How can a binder cover a broad hydrophobic surface while accommodating the charges around its edge? That was the problem posed by this site on a sugar diacid recognition domain-containing protein from Bacillales, where isoleucines and methionines lie close to acidic side chains. The binder was a nanobody. Every structure and every verdict on binding here came from computation, not measurement.

Target sequence: MKRAAQGERGKALYRLSKKQAQMIVDKMMEDIPYNINIMNEKGIIIGSGDPKRIGTLHKGAVEAIKKLKMVTIYEDNKNEKKGTNEPIIIDNQVVGVIGITGEPEEVNRKDNSVITD

Starting nanobody: QVQLQESGGGLVQTGGSLRLSCKASGRTYNIIIMAWSRQAPGKQREFVASILMLPGPTYYSGSVKGRFTVSRDNAKETVYLQMNDLKPEDSAVYYCAAFAFVLVGGKVEVAKYWGRGTQVTVSS

Predicted starting complex, target first:
């Protein structure tokens, strides 16, 4: 087991740097053709497939942090693109948010029968 | 640390259906996205579909939207690709991928895992 999983208490020890966030974005976008954003714990974009968005506050990410759950943006607006925003939680700490821009098609899993029914 | 095993490929006639499965095993609790990609001979691997593991929205390439459905069963740590109205151009090796957040040396990174692939052949 890697020693890193036994680090100090879940505080700012797990902060995402801009460099690390961008490495995550680049690696994921090799195989996922939607723009990926990584936001820090304050909801500010620190990595993106669209460099113009870096440094901006993403309100969907702020909401995801507050609610500790995914937030989906269904329509483009002035400050946000359609997509989903999911908190990144490590050792019960929200270290950031990952956002996927694009047209999500949400599957309702009430009974594992959405489209196949 | 995460192992992916695809199954369900085979030979099917044009207009037919197949359901692919991808079972994840190992340290699966940090998986954030699972995806299907495919690669036909002489072509680059291309994205097919993906699903967020919590809470589970889905994404599709334009070429398969409306014909393919990705879904998941978290209790079995399995994602599925239901492929309907299959066409010869869907013939390819289909790969499952998983993306997980991990700690490496105290830093958050993304790890990418691939299965070995399963062949889908659609005959005329």
């Amino acid at each position: 087991m890697k020693r890193a999983a036994q680090g100090e208490r879940g505080k700012a020890l797990y902060r995402l740097s801009k460099k690390q966030a961008q490495m995550i974005v680049d690696k994921m976008m090799e195989d996922i053709p939607y723009n990926i954003n990584i936001m820090n714990e304050k909801g500010i974009i620190i990595g993106s497939g669209d460099p113009k968005r870096i440094g901006t506050l993403h309100k969907g990410a702020v909401e995801a942090i507050k609610k500790l759950k995914m937030v989906t943006i269904y329509e483009d607006n002035k400050n946000e693109k359609k997509g989903t925003n999911e908190p990144i939680i490590i050792d019960n700490q929200v270290v950031g948010v990952i956002g996927i821009t694009g047209e999500p098609e949400e599957v309702n899993r009430k009974d594992n029968s959405v489209i196949t029914d | 640390q995460v192992q992916l095993q695809e199954s369900g490929g085979g030979l099917v006639q044009t207009g037919g259906s197949l359901r692919l499965s991808c079972k994840a095993s190992g340290r699966t609790y940090n998986i954030i996205i699972m995806a299907w990609s495919r690669q036909a001979p002489g072509k680059q691997r291309e994205f097919v579909a993906s699903i967020l593991m919590l809470p589970g929205p889905t994404y599709y390439s334009g070429s398969v939207k409306g014909r393919f459905t990705v879904s998941r069963d978290n209790a079995k740590e399995t994602v599925y690709l239901q492929m309907n109205d299959l066409k010869p151009e869907d013939s390819a090796v289909y790969y499952c991928a998983a993306f997980a957040f991990v700690l490496v040396g105290g830093k958050v990174e993304v790890a990418k895992y691939w299965g070995r692939g399963t062949q889908v052949t659609v005959s005329s």

Residues are numbered sequentially along each chain, not by an antibody scheme. In the starting model, the nanobody's CDR3 loop covered the target's I24, M28, I88 and I90, while CDR2 lay against the target's Y34, T84 and I100. Each step made a pair of edits to the best design so far.

The first step, T58S/V108I, left predicted binding about the same. In CDR3, V108 had rested against the target's L16, and the larger isoleucine also reached I90 and V95. In CDR2, serine lost the hydrogen bonds T58 had made with the target's E105, and the pose shifted. Gains and losses may have cancelled, and the starting design stayed in place.

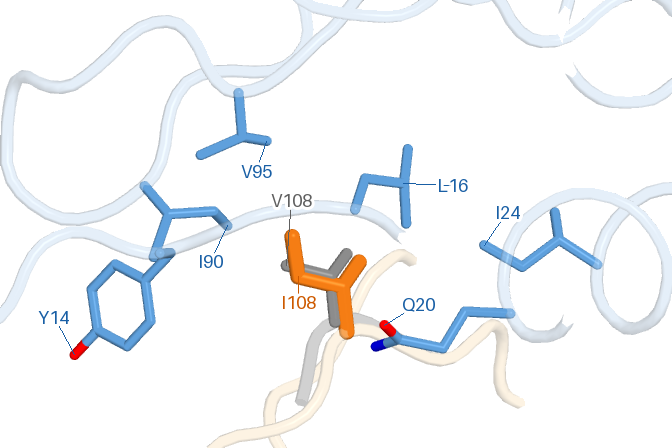
V108I, with the old side chain in gray, the new one in orange, and target residues including L16, I90 and V95 in blue. In every panel, a dashed line is a polar contact in that particular model; a bond that most other predictions lack is treated as absent in the text.

Y59W/V108Y made no appreciable difference to predicted binding either. Tyrosine at 108 spread across the target's Y14, R15, L16, I90 and V95. Tryptophan at 59 in CDR2 still touched the target's Y34 and I100, but lost the hydrogen bond to T84 and contact with G102 through P104 as the pose moved. Neither edit was kept.

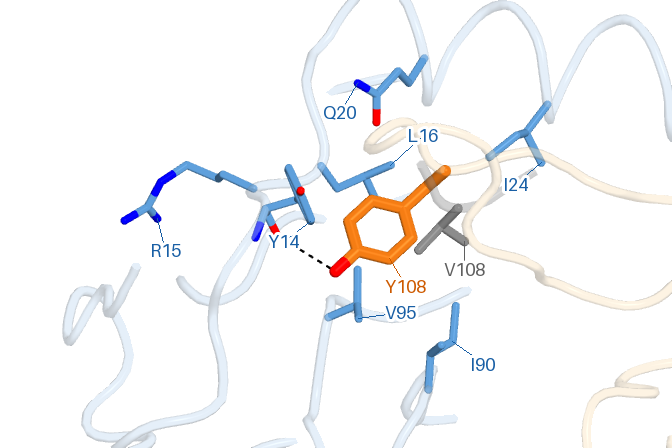
V108Y beside the target's Y14, R15, L16, I90 and V95.

I32E/L54K was predicted to improve binding, and both edits were carried forward. The binder's I32 in CDR1 and L54 in CDR2 had only grazed the target. Afterward, E32 sat near the like-charged target residue E86, which K54 hardly touched, and the binder's V108 gained contact with the target's I90. These contacts did not readily explain the improvement.

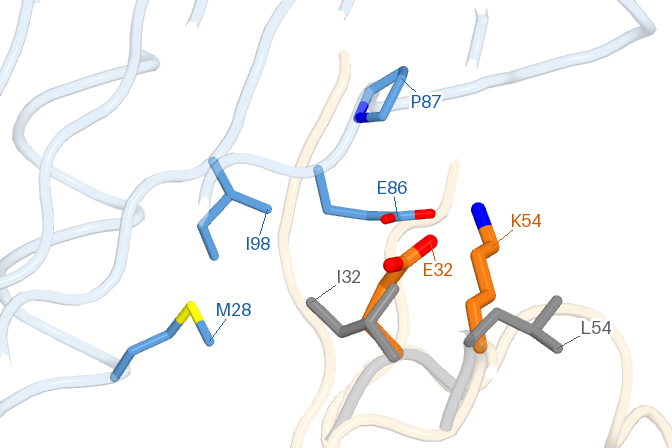
I32E/L54K near the target's M28, E86, P87 and I98.

P57F/K112D was predicted to impair binding and was dropped. In CDR3, K112 had formed salt bridges with the target's E30 and D31. Aspartate paired with the target's K27 instead, but put a negative charge beside D31, plausibly a poor trade. Phenylalanine at 57 in CDR2 gave up the target's M70 and reached T72, E105 and E106, so either edit could have been responsible.

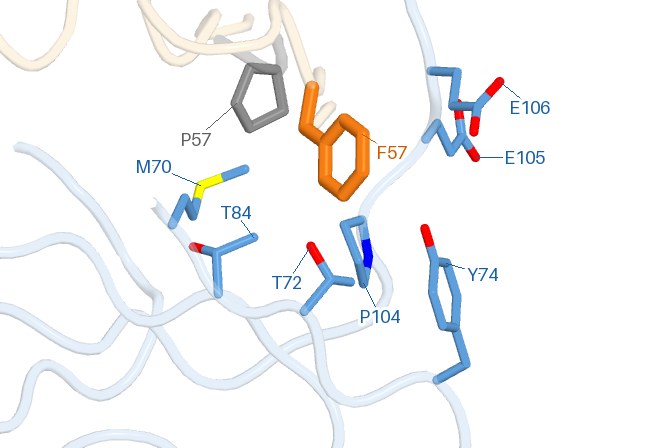
P57F among the target's M70, T72, T84, P104, E105 and E106.

With L52I/F101S, binding was predicted to diminish sharply, and the pair was discarded. F101 in CDR3 had nestled against the target's I24, I88 and I98, whereas the small, polar serine only brushed I88 and I90. Isoleucine at 52 in CDR2 kept contact with the target's I100 and added E86. Uncovering the hydrophobic patch seemed the likelier cause.

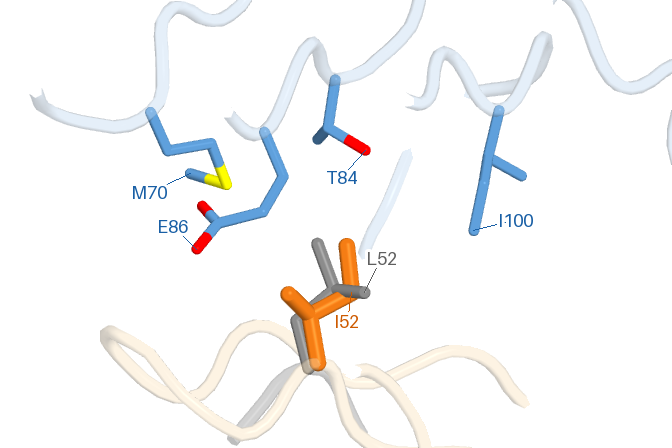
L52I with the target's M70, T84, E86 and I100.

F99I/V108D was predicted to impair binding severely and was not retained. In CDR3, F99 had covered the target's M28, D31 and I32, while V108 lay against L16 and I90. The edited nanobody could not be placed reliably, so there were no new contacts to compare. Losing an aromatic ring and bringing a charge to a hydrophobic patch were both plausible costs.

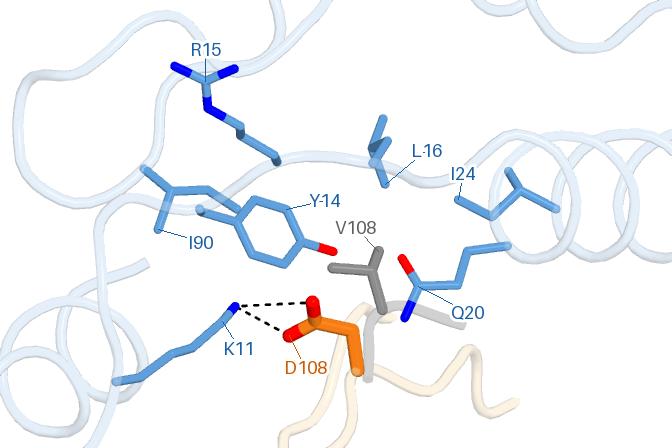
V108D and the target's Y14, L16, Q20 and I90.

The next step, K54L/E109V, was predicted to diminish binding, so K54 and E109 stayed. Before and after, position 54 only skimmed the target's E86, and position 109 in CDR3 only skimmed I24. The contacts offered no explanation, although charged side chains may suit such peripheral positions because they interact well with water.

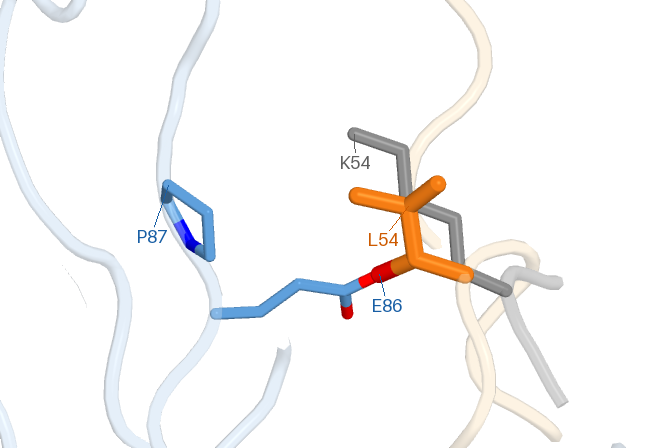
K54L near the target's E86 and P87.

F101V/E109R was predicted to impair binding and was set aside. Valine at 101 held on to the target's I88 but no longer reached I24 or I98, suggesting that size mattered here as well as hydrophobicity. Arginine at 109 also brought a positive charge near the target's K27, which may have added repulsion.

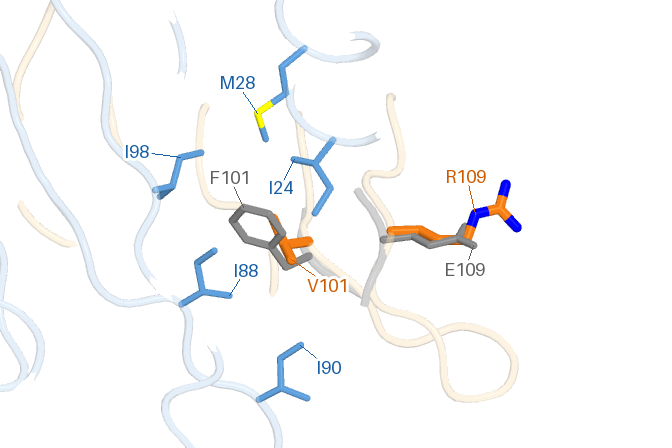
F101V/E109R with the target's I24, M28, I88 and I98.

Y59T/L103F was predicted to diminish binding greatly, and neither edit survived. Y59 had lain against the target's Y34 and I100 and hydrogen bonded to T84, while the shorter threonine retained only Y34. Phenylalanine at 103 in CDR3 met the same target residues as leucine, Y14 and I90. That pointed to the missing tyrosine as the main cost.

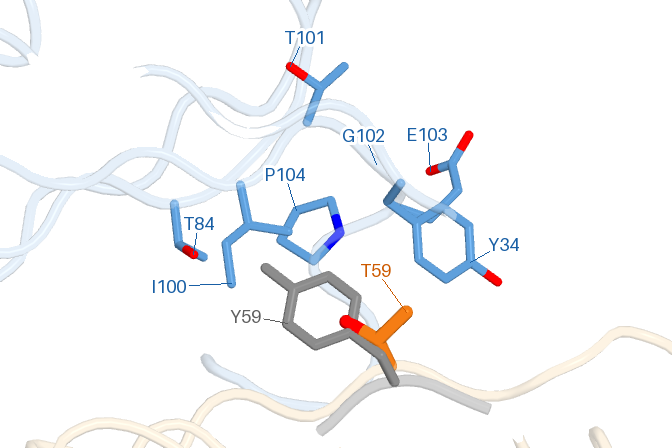
Y59T beside the target's Y34, T84 and I100.

P55S/T58A was predicted to boost binding, and this CDR2 pair joined the best design so far. P55 had been making only slight contact with the target's M70, whereas serine settled against it and hydrogen bonded to E86. Position 58, by then loosely engaged, recovered a backbone hydrogen bond to the target's E105 and contact with V107. The binder's Y59 also gained a hydrogen bond to the backbone of the target's I100. The small side chains may together have let the loop sit more snugly.

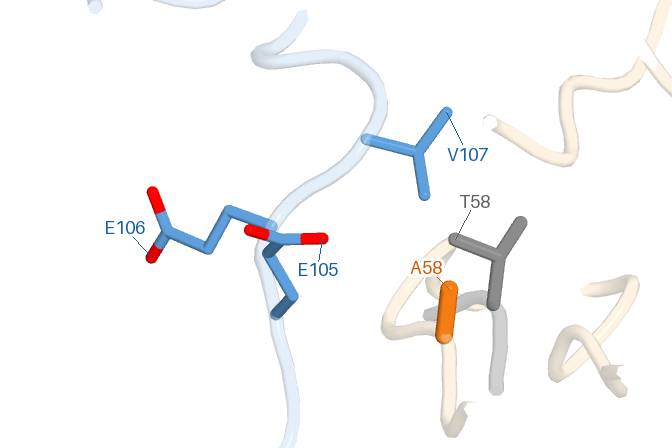
T58A alongside the target's E105, E106 and V107.

For I51M/F99R, the prediction was greatly impaired binding, and the pair was rejected. Arginine at 99 kept contact with the target's M28 and formed a salt bridge with D31, but lost the target's I32. Methionine at 51 in CDR2 loosened isoleucine's contact with the target's V107. The new charge pairing apparently could not make up for the lost hydrophobic fit.

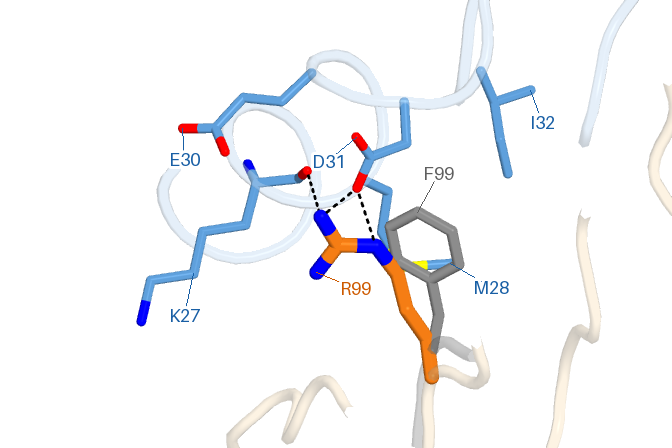
F99R near the target's K27, M28, D31 and I32.

Predicted binding held steady with L103I/V108I, so the best design so far stood. Isoleucine at 103 preserved leucine's contacts with the target's Y14 and I90. At 108, it added the target's Y14 and V95 to L16 and I90, but the wider coverage brought no evident benefit.

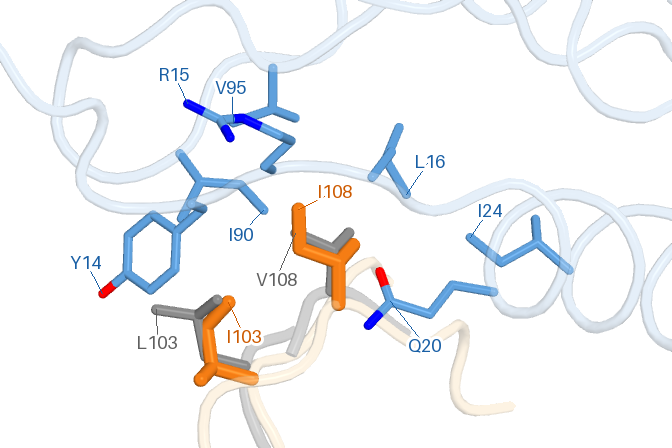
L103I/V108I among the target's Y14, L16, I90 and V95.

L52R/G106N left predicted binding essentially unchanged and was not adopted. Where L52 had simply leaned on the target's T84, arginine hydrogen bonded to T84 and the I98 backbone and made a salt bridge with E86. In CDR3, position 106 went from grazing the target's Y14 to a backbone hydrogen bond with R15. These bonds may only have repaid the cost of removing polar groups from water.

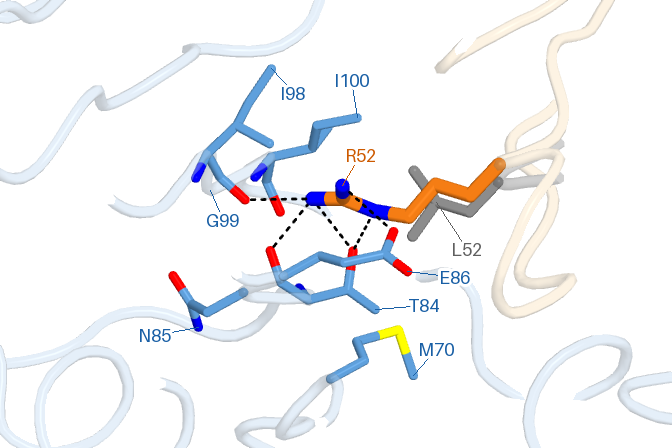
L52R with the target's T84, E86, I98 and I100.

V108I/E109V had little effect on predicted binding and was also passed over. Isoleucine again reached the target's V95, and position 109 still scarcely met I24. Since E109V was tolerated here, the earlier setback with K54L/E109V more likely came from losing the lysine, though the surrounding design differed.

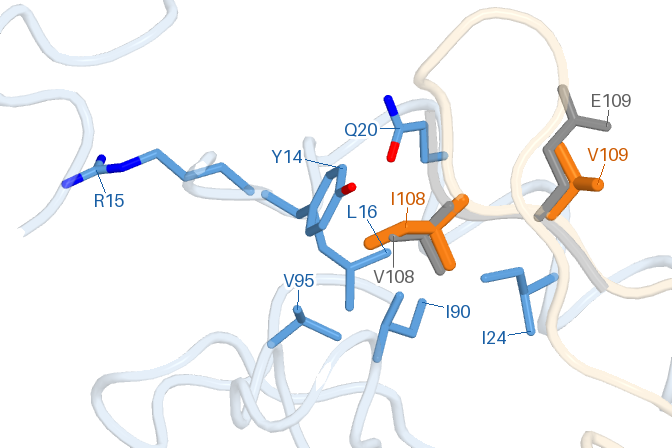
V108I/E109V beside the target's L16, I24, I90 and V95.

E32N/Y59V was predicted to diminish binding steeply and was discarded. Asparagine at 32 replaced the like-charge encounter with the target's E86 with a hydrogen bond. Valine at 59, however, kept only the target's Y34, losing tyrosine's hydrogen bonds to T84 and I100 and its contacts with G102 and P104. The pose shifted too. As with threonine, shortening position 59 was the likely problem.

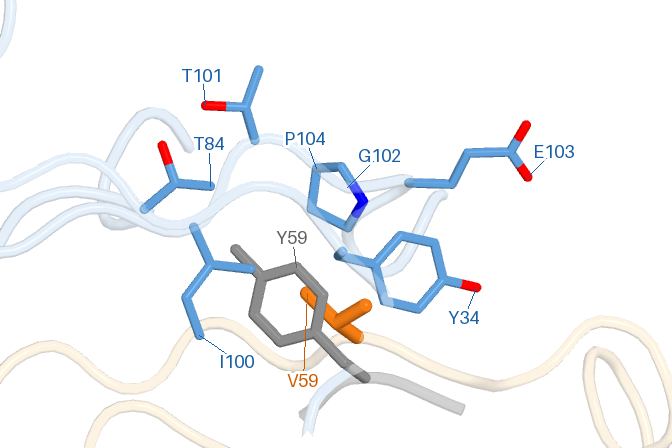
Y59V among the target's Y34, T84, I100, G102 and P104.

The best design overall carried I32E/L54K/P55S/T58A. Together these edits were predicted to improve binding greatly over the start, and the interface was modelled with confidence.

Final nanobody: QVQLQESGGGLVQTGGSLRLSCKASGRTYNIEIMAWSRQAPGKQREFVASILMKSGPAYYSGSVKGRFTVSRDNAKETVYLQMNDLKPEDSAVYYCAAFAFVLVGGKVEVAKYWGRGTQVTVSS

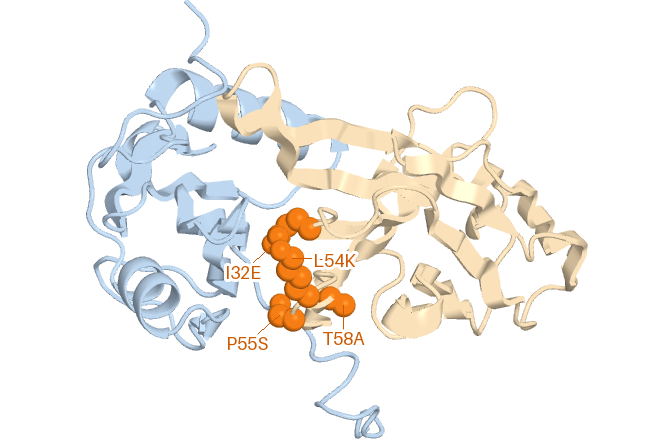
The final complex, with the target in pale blue, the binder in pale orange, and the side chains changed by I32E/L54K/P55S/T58A as orange spheres.

For this target, the predictions favored a binder anchored by large aromatic side chains: F99 on the target's M28 and I32, F101 on I24, I88 and I98, and Y59 against Y34 and I100 with hydrogen bonding to T84. Hydrophobic residues suited binder positions 103 and 108, with no clear reward for extra bulk, and the binder's K112 complemented the target's E30 and D31. The predicted gains came in pairs, from charged residues at binder positions 32 and 54 and small ones at 55 and 58. Although no edit was tried alone, the predictions argued against shrinking the aromatic anchors, putting a charge at 99 or 108, or reversing the charge at 112.